# Fitting a nanobody to a hydrophobic site bordered by positive charge

A protein surface that mixes nonpolar and charged groups poses two problems at once: a binder must cover the former while leaving the latter a polar partner or access to water. The site considered here, on a DUF669 domain-containing protein from a Polyangiaceae bacterium, set valine, leucine and tyrosine side chains among lysine and arginine. The binder was a nanobody, a single antibody domain with three binding loops, CDR1 to CDR3. All structures and binding effects below were computed, and however reasonable they appear, none was measured.

Target sequence: MGTEITGHLELVYPSQYVKAADLQGRDVTVVIEKVEYENLVMQGGRKDRKACITMLARNGRRLGKRWVVGKTVLRQIGAAIGSLIVREWKGREITMYPTTCKGKSGGMVECIRVRVHANPDATEIPDEMAKDPEPLPPEFMAEVHGEGES

Starting nanobody: QVQLQESGGGTVQPGGSLKLSCSAAPEFLKRVFAVGWFRQAPGQEREFVAGILLVFDNTYYADSVKGRFTISRDNAMNAVYLQMNSVKAEDTAVYYCAAGDPFDLSTSPEEYDYWGQGTQVTVSS

Modelled complex:
Amino acid sequence: MGTEITGHLELVYPSQYVKAADLQGRDVTVVIEKVEYENLVMQGGRKDRKACITMLARNGRRLGKRWVVGKTVLRQIGAAIGSLIVREWKGREITMYPTTCKGKSGGMVECIRVRVHANPDATEIPDEMAKDPEPLPPEFMAEVHGEGES
Amino acid sequence: QVQLQESGGGTVQPGGSLKLSCSAAPEFLKRVFAVGWFRQAPGQEREFVAGILLVFDNTYYADSVKGRFTISRDNAMNAVYLQMNSVKAEDTAVYYCAAGDPFDLSTSPEEYDYWGQGTQVTVSS
């Protein structure tokens, strides 16, 4: 298992992104709206290139939090869908689930993984996952947000 | 088992153009993160030329070829291409297609696990 995105604590604005606790211990089925490859601002000011997933509920409502993912999750989505080409993912359903993974420091951390088969019965979105994030500061929005910058 | 095969090499005049192809085994390009072109001149180590992060269609280039070469892919043909324009004598080399998992746009050959056999490009007057 590769390094997990539970480095959510390393992000400057972690409330912008889904974390494992938001799933409230349940499987959650979402629709992929888009996936972006973008610079994210980490603690200490460094920028890391990450994949960020915008998700919809099955009824088409966009979730306000995005999901930062690494290679392990990208491979799991690719296996579930049958392709690693992310533009083929739009409109496809995947099922997220919370678990524990080995963190960068060697300890166990909470993480989100993807089921091999989407669970059509797991479409309720937990309140914490559906919550809109706090707005970013205006000066920060212009400089570092993933508004299509590569 | 052969996953990648280069073609399109040959002799070209300075300032000319040549298009290299990297044909992949069925479905292979849906299972790797990236494809890169590398080249090796006699007595030199393999050097990175151009890459495409297939997952996101991000392209990246060595400084020596930026603006002259273009990497692209064709899903219908299950192939990746290297369009070489404004070629120079320094571009003479064996060109290799490689695939692997360099999510961070790595140019290191060690990050690429699958390699073709190479195709010769010779730039001469």
């Amino acid at each position: 298992m590769g390094t997990e995105i539970t480095g959510h604590l390393e992000l400057v604005y972690p409330s912008q992104y889904v974390k494992a606790a938001d799933l409230q211990g349940r499987d959650v089925t979402v629709v992929i709206e888009k996936v972006e490859y973008e610079n994210l601002v980490m603690q200490g000011g460094r920028k890391d290139r990450k994949a960020c997933i915008t998700m919809l509920a099955r009824n088409g409502r966009r979730l306000g939090k995005r999901w930062v993912v690494g290679k392990t999750v990208l491979r799991q989505i690719g296996a579930a869908i049958g392709s690693l080409i992310v533009r083929e993912w739009k409109g496809r359903e995947i099922t997220m689930y919370p678990t524990t993974c080995k963190g960068k420091s060697g300890g166990m951390v909470e993480c989100i993984r993807v089921r091999v088969h989407a669970n059509p019965d797991a479409t309720e979105i937990p309140d914490e996952m559906a919550k809109d994030p706090e707005p970013l500061p205006p000066e920060f929005m212009a400089e570092v947000h993933g508004e299509g910058e590569s | 088992q052969v996953q990648l095969q280069e073609s399109g090499g040959g002799t070209v005049q300075p300032g000319g153009s040549l298009k290299l192809s990297c044909s992949a085994a069925p479905e292979f390009l849906k299972r790797v993160f990236a494809v890169g072109w590398f080249r090796q001149a006699p007595g030199q180590e393999r050097e990175f030329v151009a890459g495409i992060l297939l997952v996101f269609d991000n392209t990246y280039y060595a400084d020596s070829v930026k603006g002259r070469f273009t990497i692209s892919r064709d899903n219908a043909m299950n192939a990746v291409y290297l369009q070489m324009n404004s070629v120079k004598a320094e571009d003479t080399a064996v060109y290799y297609c490689a695939a692997g998992d360099p999510f961070d746009l790595s140019t290191s050959p060690e990050e690429y696990d699958y390699w073709g056999q190479g195709t010769q490009v010779t730039v001469s007057s």

Residues are numbered sequentially along each chain, not by an antibody convention. In the starting model, nanobody Phe33 in CDR1 lay against target Lys71, Leu74, Arg75 and Leu84. Nanobody Leu53, Phe56 and Asn58 in CDR2, with Phe103 and Leu105 in CDR3, surrounded Tyr37 on a target strand. Nanobody Asp57 and Asp101 formed salt bridges with target Arg87 and Arg75, respectively.

Each candidate was made from, and compared with, the best design so far, called the current lead. All changes were in the nanobody.

## Asp101 to Thr

Incorporating Asp101 to Thr sharply reduced predicted affinity. The CDR3 aspartate had paired with target Arg75 and made a backbone hydrogen bond to target Lys71. Neutral threonine cannot form a salt bridge, which may have contributed, but the candidate could not be placed reliably enough to tell.

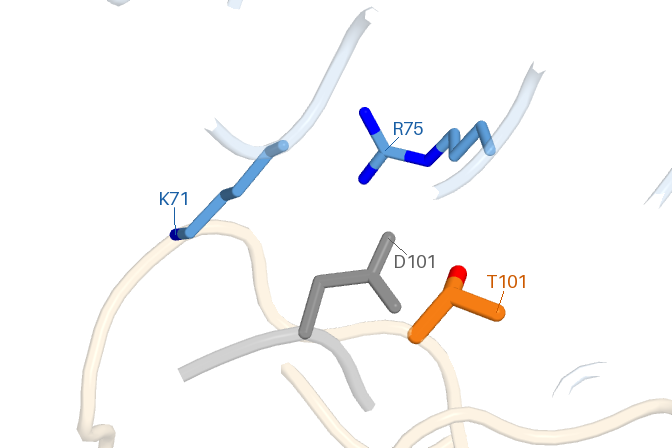
Asp101 to Thr near target Lys71 and Arg75, with the old side chain gray, the new one orange and target residues blue. Each close-up shows one of several predicted models, with close polar atoms joined by dashes; the text counts only contacts that most of the models share.

## Asn58 to Tyr

Introducing Asn58 to Tyr gave an improvement in predicted binding. Asparagine had rested against target Tyr37; tyrosine kept that contact and added a hydrogen bond to target Arg49. Its longer reach and broad ring probably suited these neighbors, although nanobody Phe56 lost touch with target Val35 and Glu36. This candidate became the current lead.

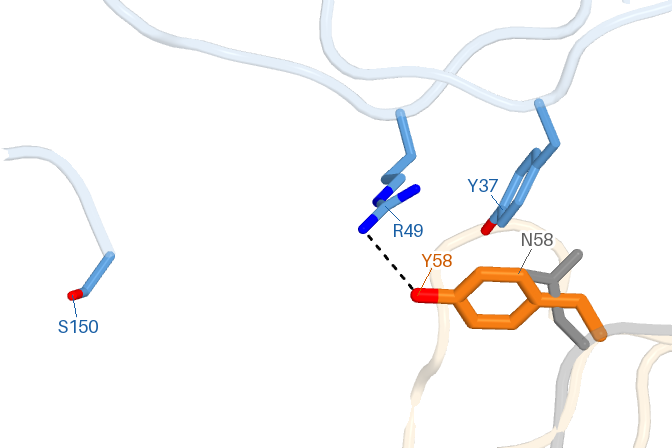
Asn58 to Tyr with target Tyr37 and Arg49.

## Phe33 to Tyr and Asp101 to Lys

Phe33 to Tyr with Asp101 to Lys was a large loss for predicted binding. No dependable pose emerged. Tyrosine added a hydroxyl to a ring that had nestled among target Lys71, Leu74 and Arg75, while lysine replaced the acidic partner of Arg75 with a like charge. Either could have been responsible.

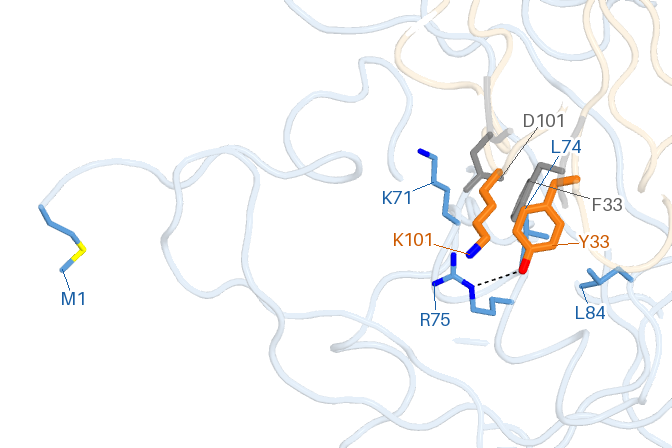
Phe33 to Tyr and Asp101 to Lys with target Lys71, Leu74, Arg75 and Leu84.

## Phe56 to Trp and Tyr58 to Gln

Incorporating Phe56 to Trp and Tyr58 to Gln greatly lowered computed affinity. Tryptophan kept the contacts with target Tyr37, Ala51 and Val86 and also reached Val35 and Leu74. Glutamine, however, found no stable partner, and nanobody Leu53 and Leu105 lost contact with Tyr37. Wider coverage in one place apparently did not offset losses nearby.

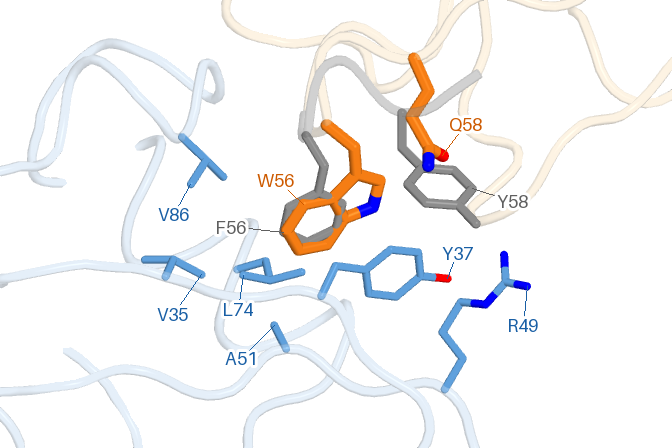
Phe56 to Trp and Tyr58 to Gln with target Tyr37, Arg49, Ala51 and Val86.

## Lys30 to Ser and Phe56 to Leu

Introducing Lys30 to Ser and Phe56 to Leu brought a steep decline in predicted binding. The binding geometry became uncertain. In the current lead, Lys30 only grazed target Leu84, whereas Phe56 covered target Tyr37, Ala51 and Val86. Losing that ring seemed the likelier cause, though neither change was tested alone.

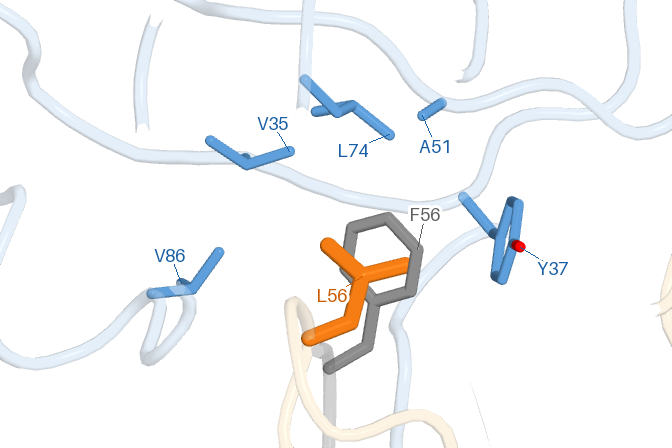
Phe56 to Leu with target Tyr37, Ala51 and Val86.

## Leu54 to Trp and Tyr58 to Ser

Leu54 to Trp with Tyr58 to Ser was a major setback for modelled binding. Tryptophan made fuller contact with target Ile85, but the short serine held neither target Tyr37 nor Arg49. Nanobody Val55 also lost its backbone hydrogen bond with target Val86, suggesting that CDR2 had settled differently.

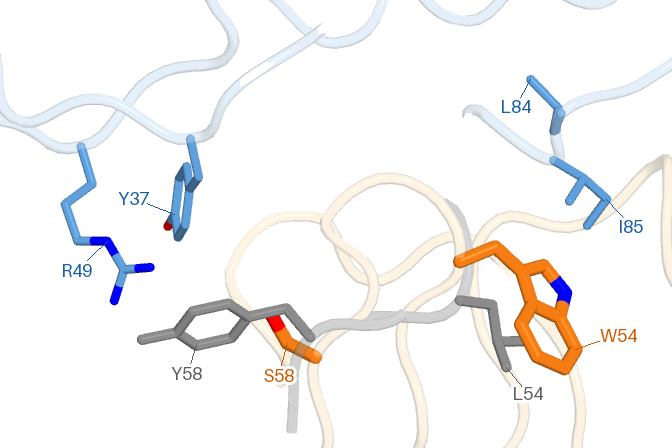
Leu54 to Trp and Tyr58 to Ser with target Tyr37, Arg49 and Ile85.

## Leu53 to Met and Asp101 to Tyr

Incorporating Leu53 to Met and Asp101 to Tyr reduced predicted affinity. The flexible methionine only brushed target Tyr37, where leucine had sat firmly. Tyrosine preserved the backbone hydrogen bond to target Lys71 and lay against target Arg75, but gave up the salt bridge. Nanobody Phe103 also lost contact with Lys71.

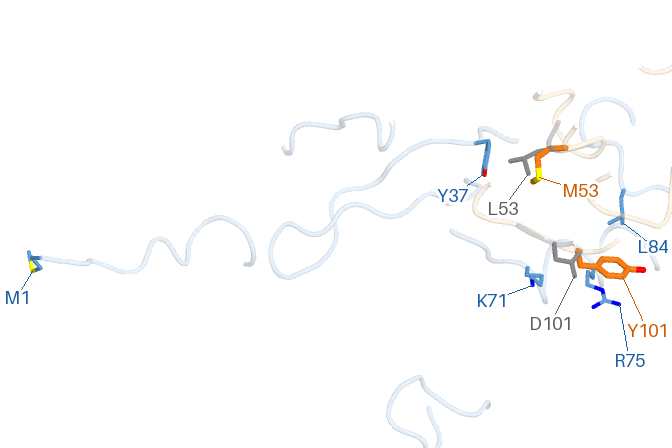
Leu53 to Met and Asp101 to Tyr with target Tyr37, Lys71 and Arg75.

## Lys30 to Tyr and Phe33 to Leu

Introducing Lys30 to Tyr and Phe33 to Leu produced a large drop in expected binding. The complex could not be modelled with confidence. Leucine offers less flat surface than phenylalanine to the target helix bearing Lys71, Leu74 and Arg75, but a bulky tyrosine near target Leu84 might also have interfered.

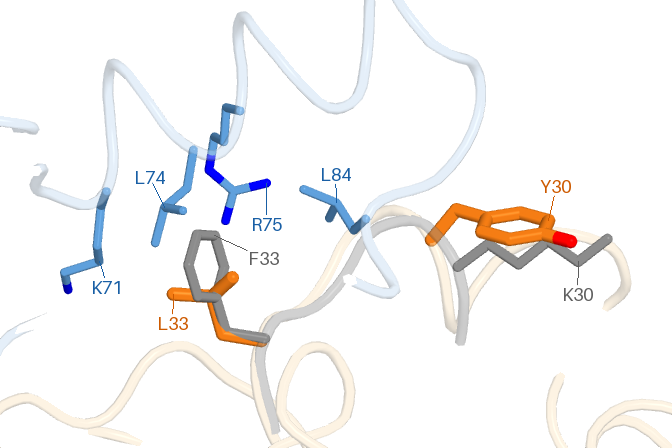
Lys30 to Tyr and Phe33 to Leu, laid onto the earlier design's pose, with target Lys71, Leu74, Arg75 and Leu84.

## Leu54 to Lys and Val55 to Phe

Leu54 to Lys with Val55 to Phe was a heavy loss for predicted binding. No trustworthy pose remained. Val55 had touched target Leu84 and joined target Val86 through a backbone-to-backbone hydrogen bond. Such bonds require close approach, which a large ring might obstruct, while lysine brought a charge near nonpolar target Ile85.

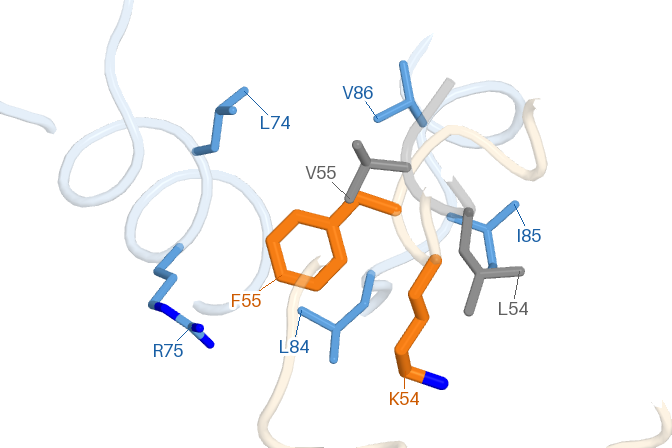
Leu54 to Lys and Val55 to Phe with target Leu84, Ile85 and Val86.

## Asp57 to Ser

Incorporating Asp57 to Ser lowered predicted affinity. The salt bridge to target Arg87 became a hydrogen bond, so the contact survived without its charge pairing. The acid may have been especially useful because Arg73, in the nanobody framework, placed another positive charge near Arg87.

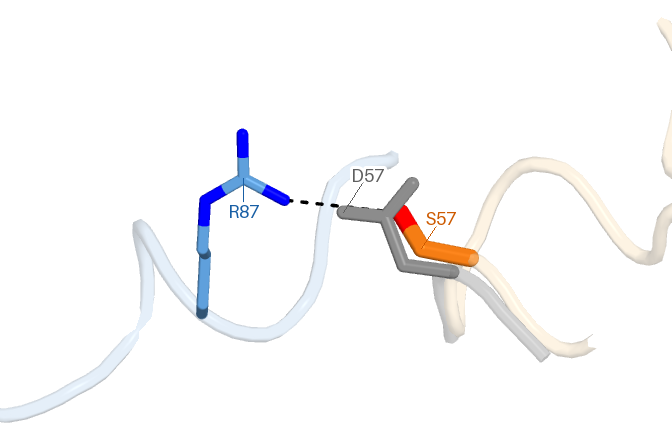
Asp57 to Ser with target Arg87.

## Tyr58 to Asn and Leu105 to Lys

Introducing Tyr58 to Asn and Leu105 to Lys caused a marked decline in computed binding. Asparagine scarcely reached target Tyr37 and lost the hydrogen bond to target Arg49. Lysine made no lasting contact where leucine had met Tyr37. Reversing an earlier gain probably cost something, and the added charge may have compounded it.

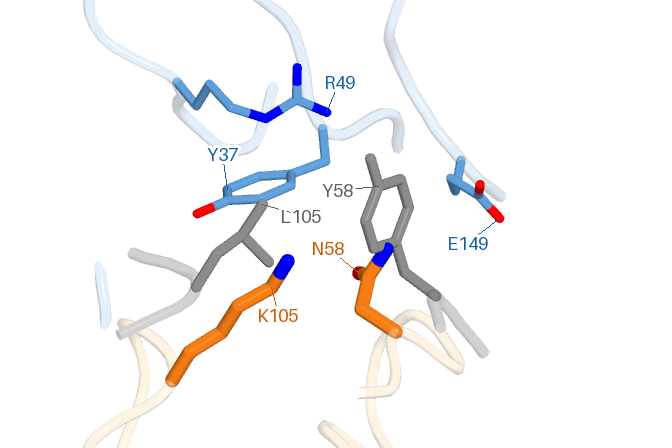
Tyr58 to Asn and Leu105 to Lys with target Tyr37 and Arg49.

## Asp57 to Tyr and Phe103 to Leu

Asp57 to Tyr with Phe103 to Leu was a severe loss for predicted binding. The candidate's placement was unresolved. Together, the changes removed the acid facing target Arg87 and a ring spanning target Tyr37, Lys50, Lys71 and Leu74, so their effects could not be separated.

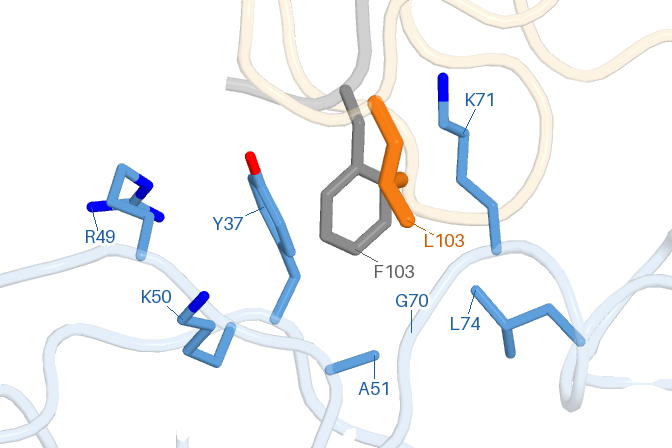
Phe103 to Leu with target Tyr37, Lys50, Lys71 and Leu74.

## Asp101 to Tyr

Incorporating Asp101 to Tyr alone reduced predicted affinity. Contact with target Arg75 again replaced the salt bridge, the backbone bond to target Lys71 persisted, and nanobody Phe33 lost touch with target Leu74. A ring lying against arginine may offer partial compensation, which would explain why tyrosine cost less than threonine had in the starting design.

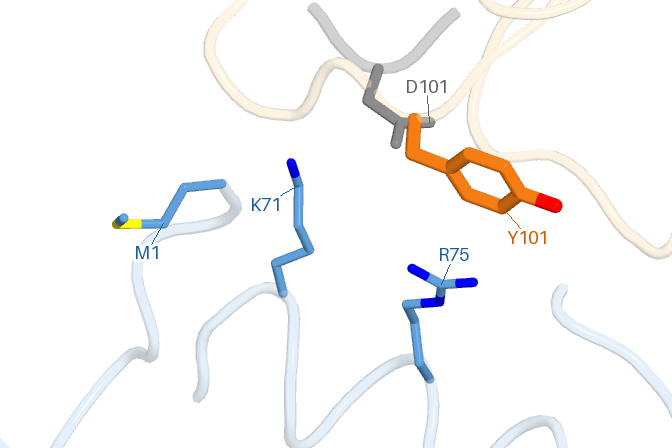
Asp101 to Tyr with target Lys71 and Arg75.

## Asp104 to Leu

Introducing Asp104 to Leu gave a large decline in predicted binding. Neither residue made much contact with the target, so direct interactions did not explain it. Nanobody Asp101 gained a salt bridge with target Lys71, but Phe103 lost its ring contact and backbone bond with target Tyr37, and Tyr58 lost its bond to target Arg49. Asp104 may therefore have helped shape CDR3.

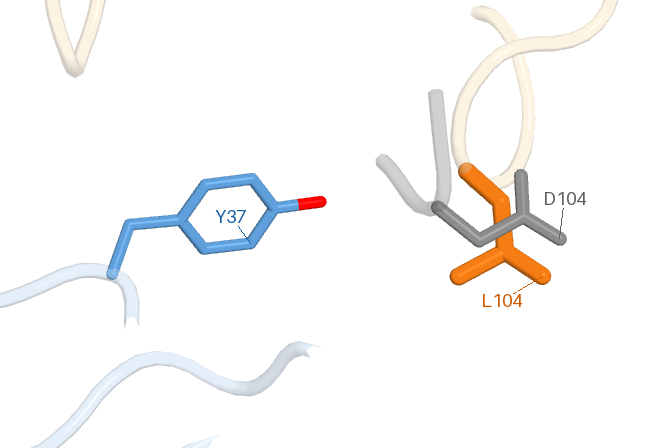
Asp104 to Leu with target Tyr37.

## Arg31 to Gly and Tyr58 to Phe

Arg31 to Gly with Tyr58 to Phe was a gain for predicted binding. Glycine kept the backbone hydrogen bond to target Arg75 while removing a positive charge near it. Phenylalanine lay against target Tyr37 and Arg49 without the former hydrogen bond, suggesting that the ring mattered more than its hydroxyl. Neither change could be credited alone, and both entered the current lead.

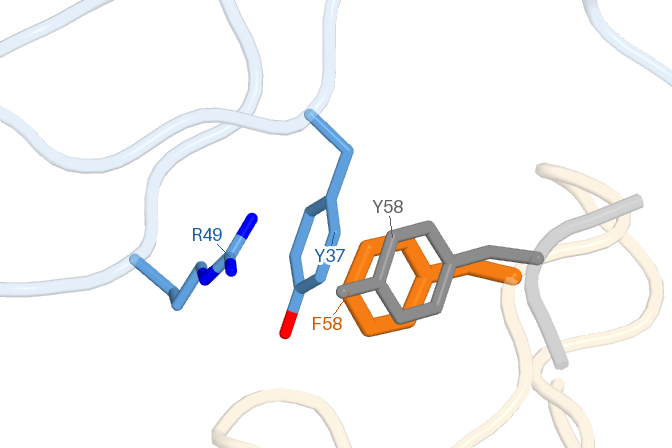
Tyr58 to Phe with target Tyr37 and Arg49.

## Phe33 to Pro and Leu105 to Val

Incorporating Phe33 to Pro and Leu105 to Val sharply reduced predicted affinity. Proline kept none of the ring's contacts with target Lys71, Leu74, Arg75 and Leu84, and the shorter valine reached target Tyr37 but no longer Arg49. The pose shifted, and nanobody Gly31, Asp101 and Phe103 lost their backbone bonds to the target, consistent with the loss of an anchor.

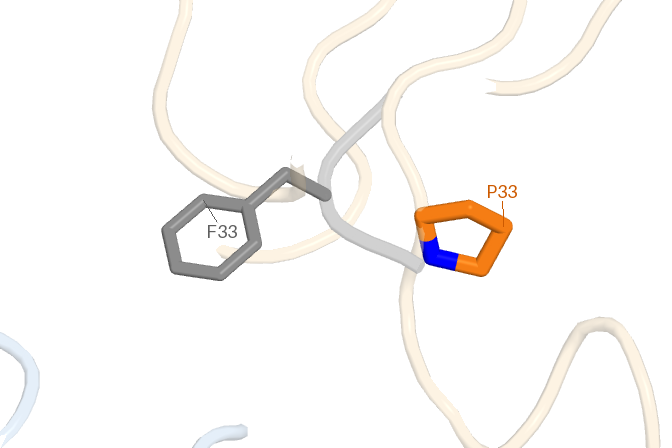
Phe33 to Pro, with the old binder laid onto the new pose and no target residue close enough to be drawn.

## The resulting design

The best design differed from the start by Arg31 to Gly and Asn58 to Phe, the latter reached through tyrosine. Its predicted binding was far better than that of the start, although its interface was modelled with only moderate confidence.

Final nanobody: QVQLQESGGGTVQPGGSLKLSCSAAPEFLKGVFAVGWFRQAPGQEREFVAGILLVFDFTYYADSVKGRFTISRDNAMNAVYLQMNSVKAEDTAVYYCAAGDPFDLSTSPEEYDYWGQGTQVTVSS

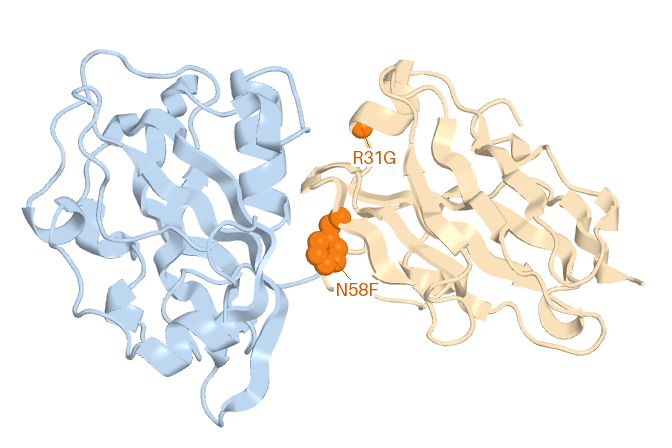
The final complex, with the target pale blue, the nanobody pale orange and side chains that differ from the start as orange spheres.

## What this target asked of a binder

The predictions favored an aromatic ring at nanobody position 58, beside target Tyr37 and Arg49, with Leu53 and Leu105 completing the nonpolar cover over Tyr37. They also favored keeping nanobody Phe33 against the target helix, Phe56 over target Ala51 and Val86, and Phe103 between target Tyr37 and Leu74. These phenylalanines and leucines were replaced only in paired changes, so their individual importance remained an inference.

Single changes supported acids at nanobody positions 57 and 101, facing target Arg87 and Arg75, and at position 104, which probably acted indirectly. The favored design also preserved backbone hydrogen bonds from nanobody positions 31, 55, 101 and 103, with glycine sufficient at 31 and a compact valine at 55.

The predictions argued against neutralizing those acids and against candidates that put a nonaromatic polar residue at position 58, added lysine at the interface, or gained local contact with tryptophan while loosening the arrangement around target Tyr37.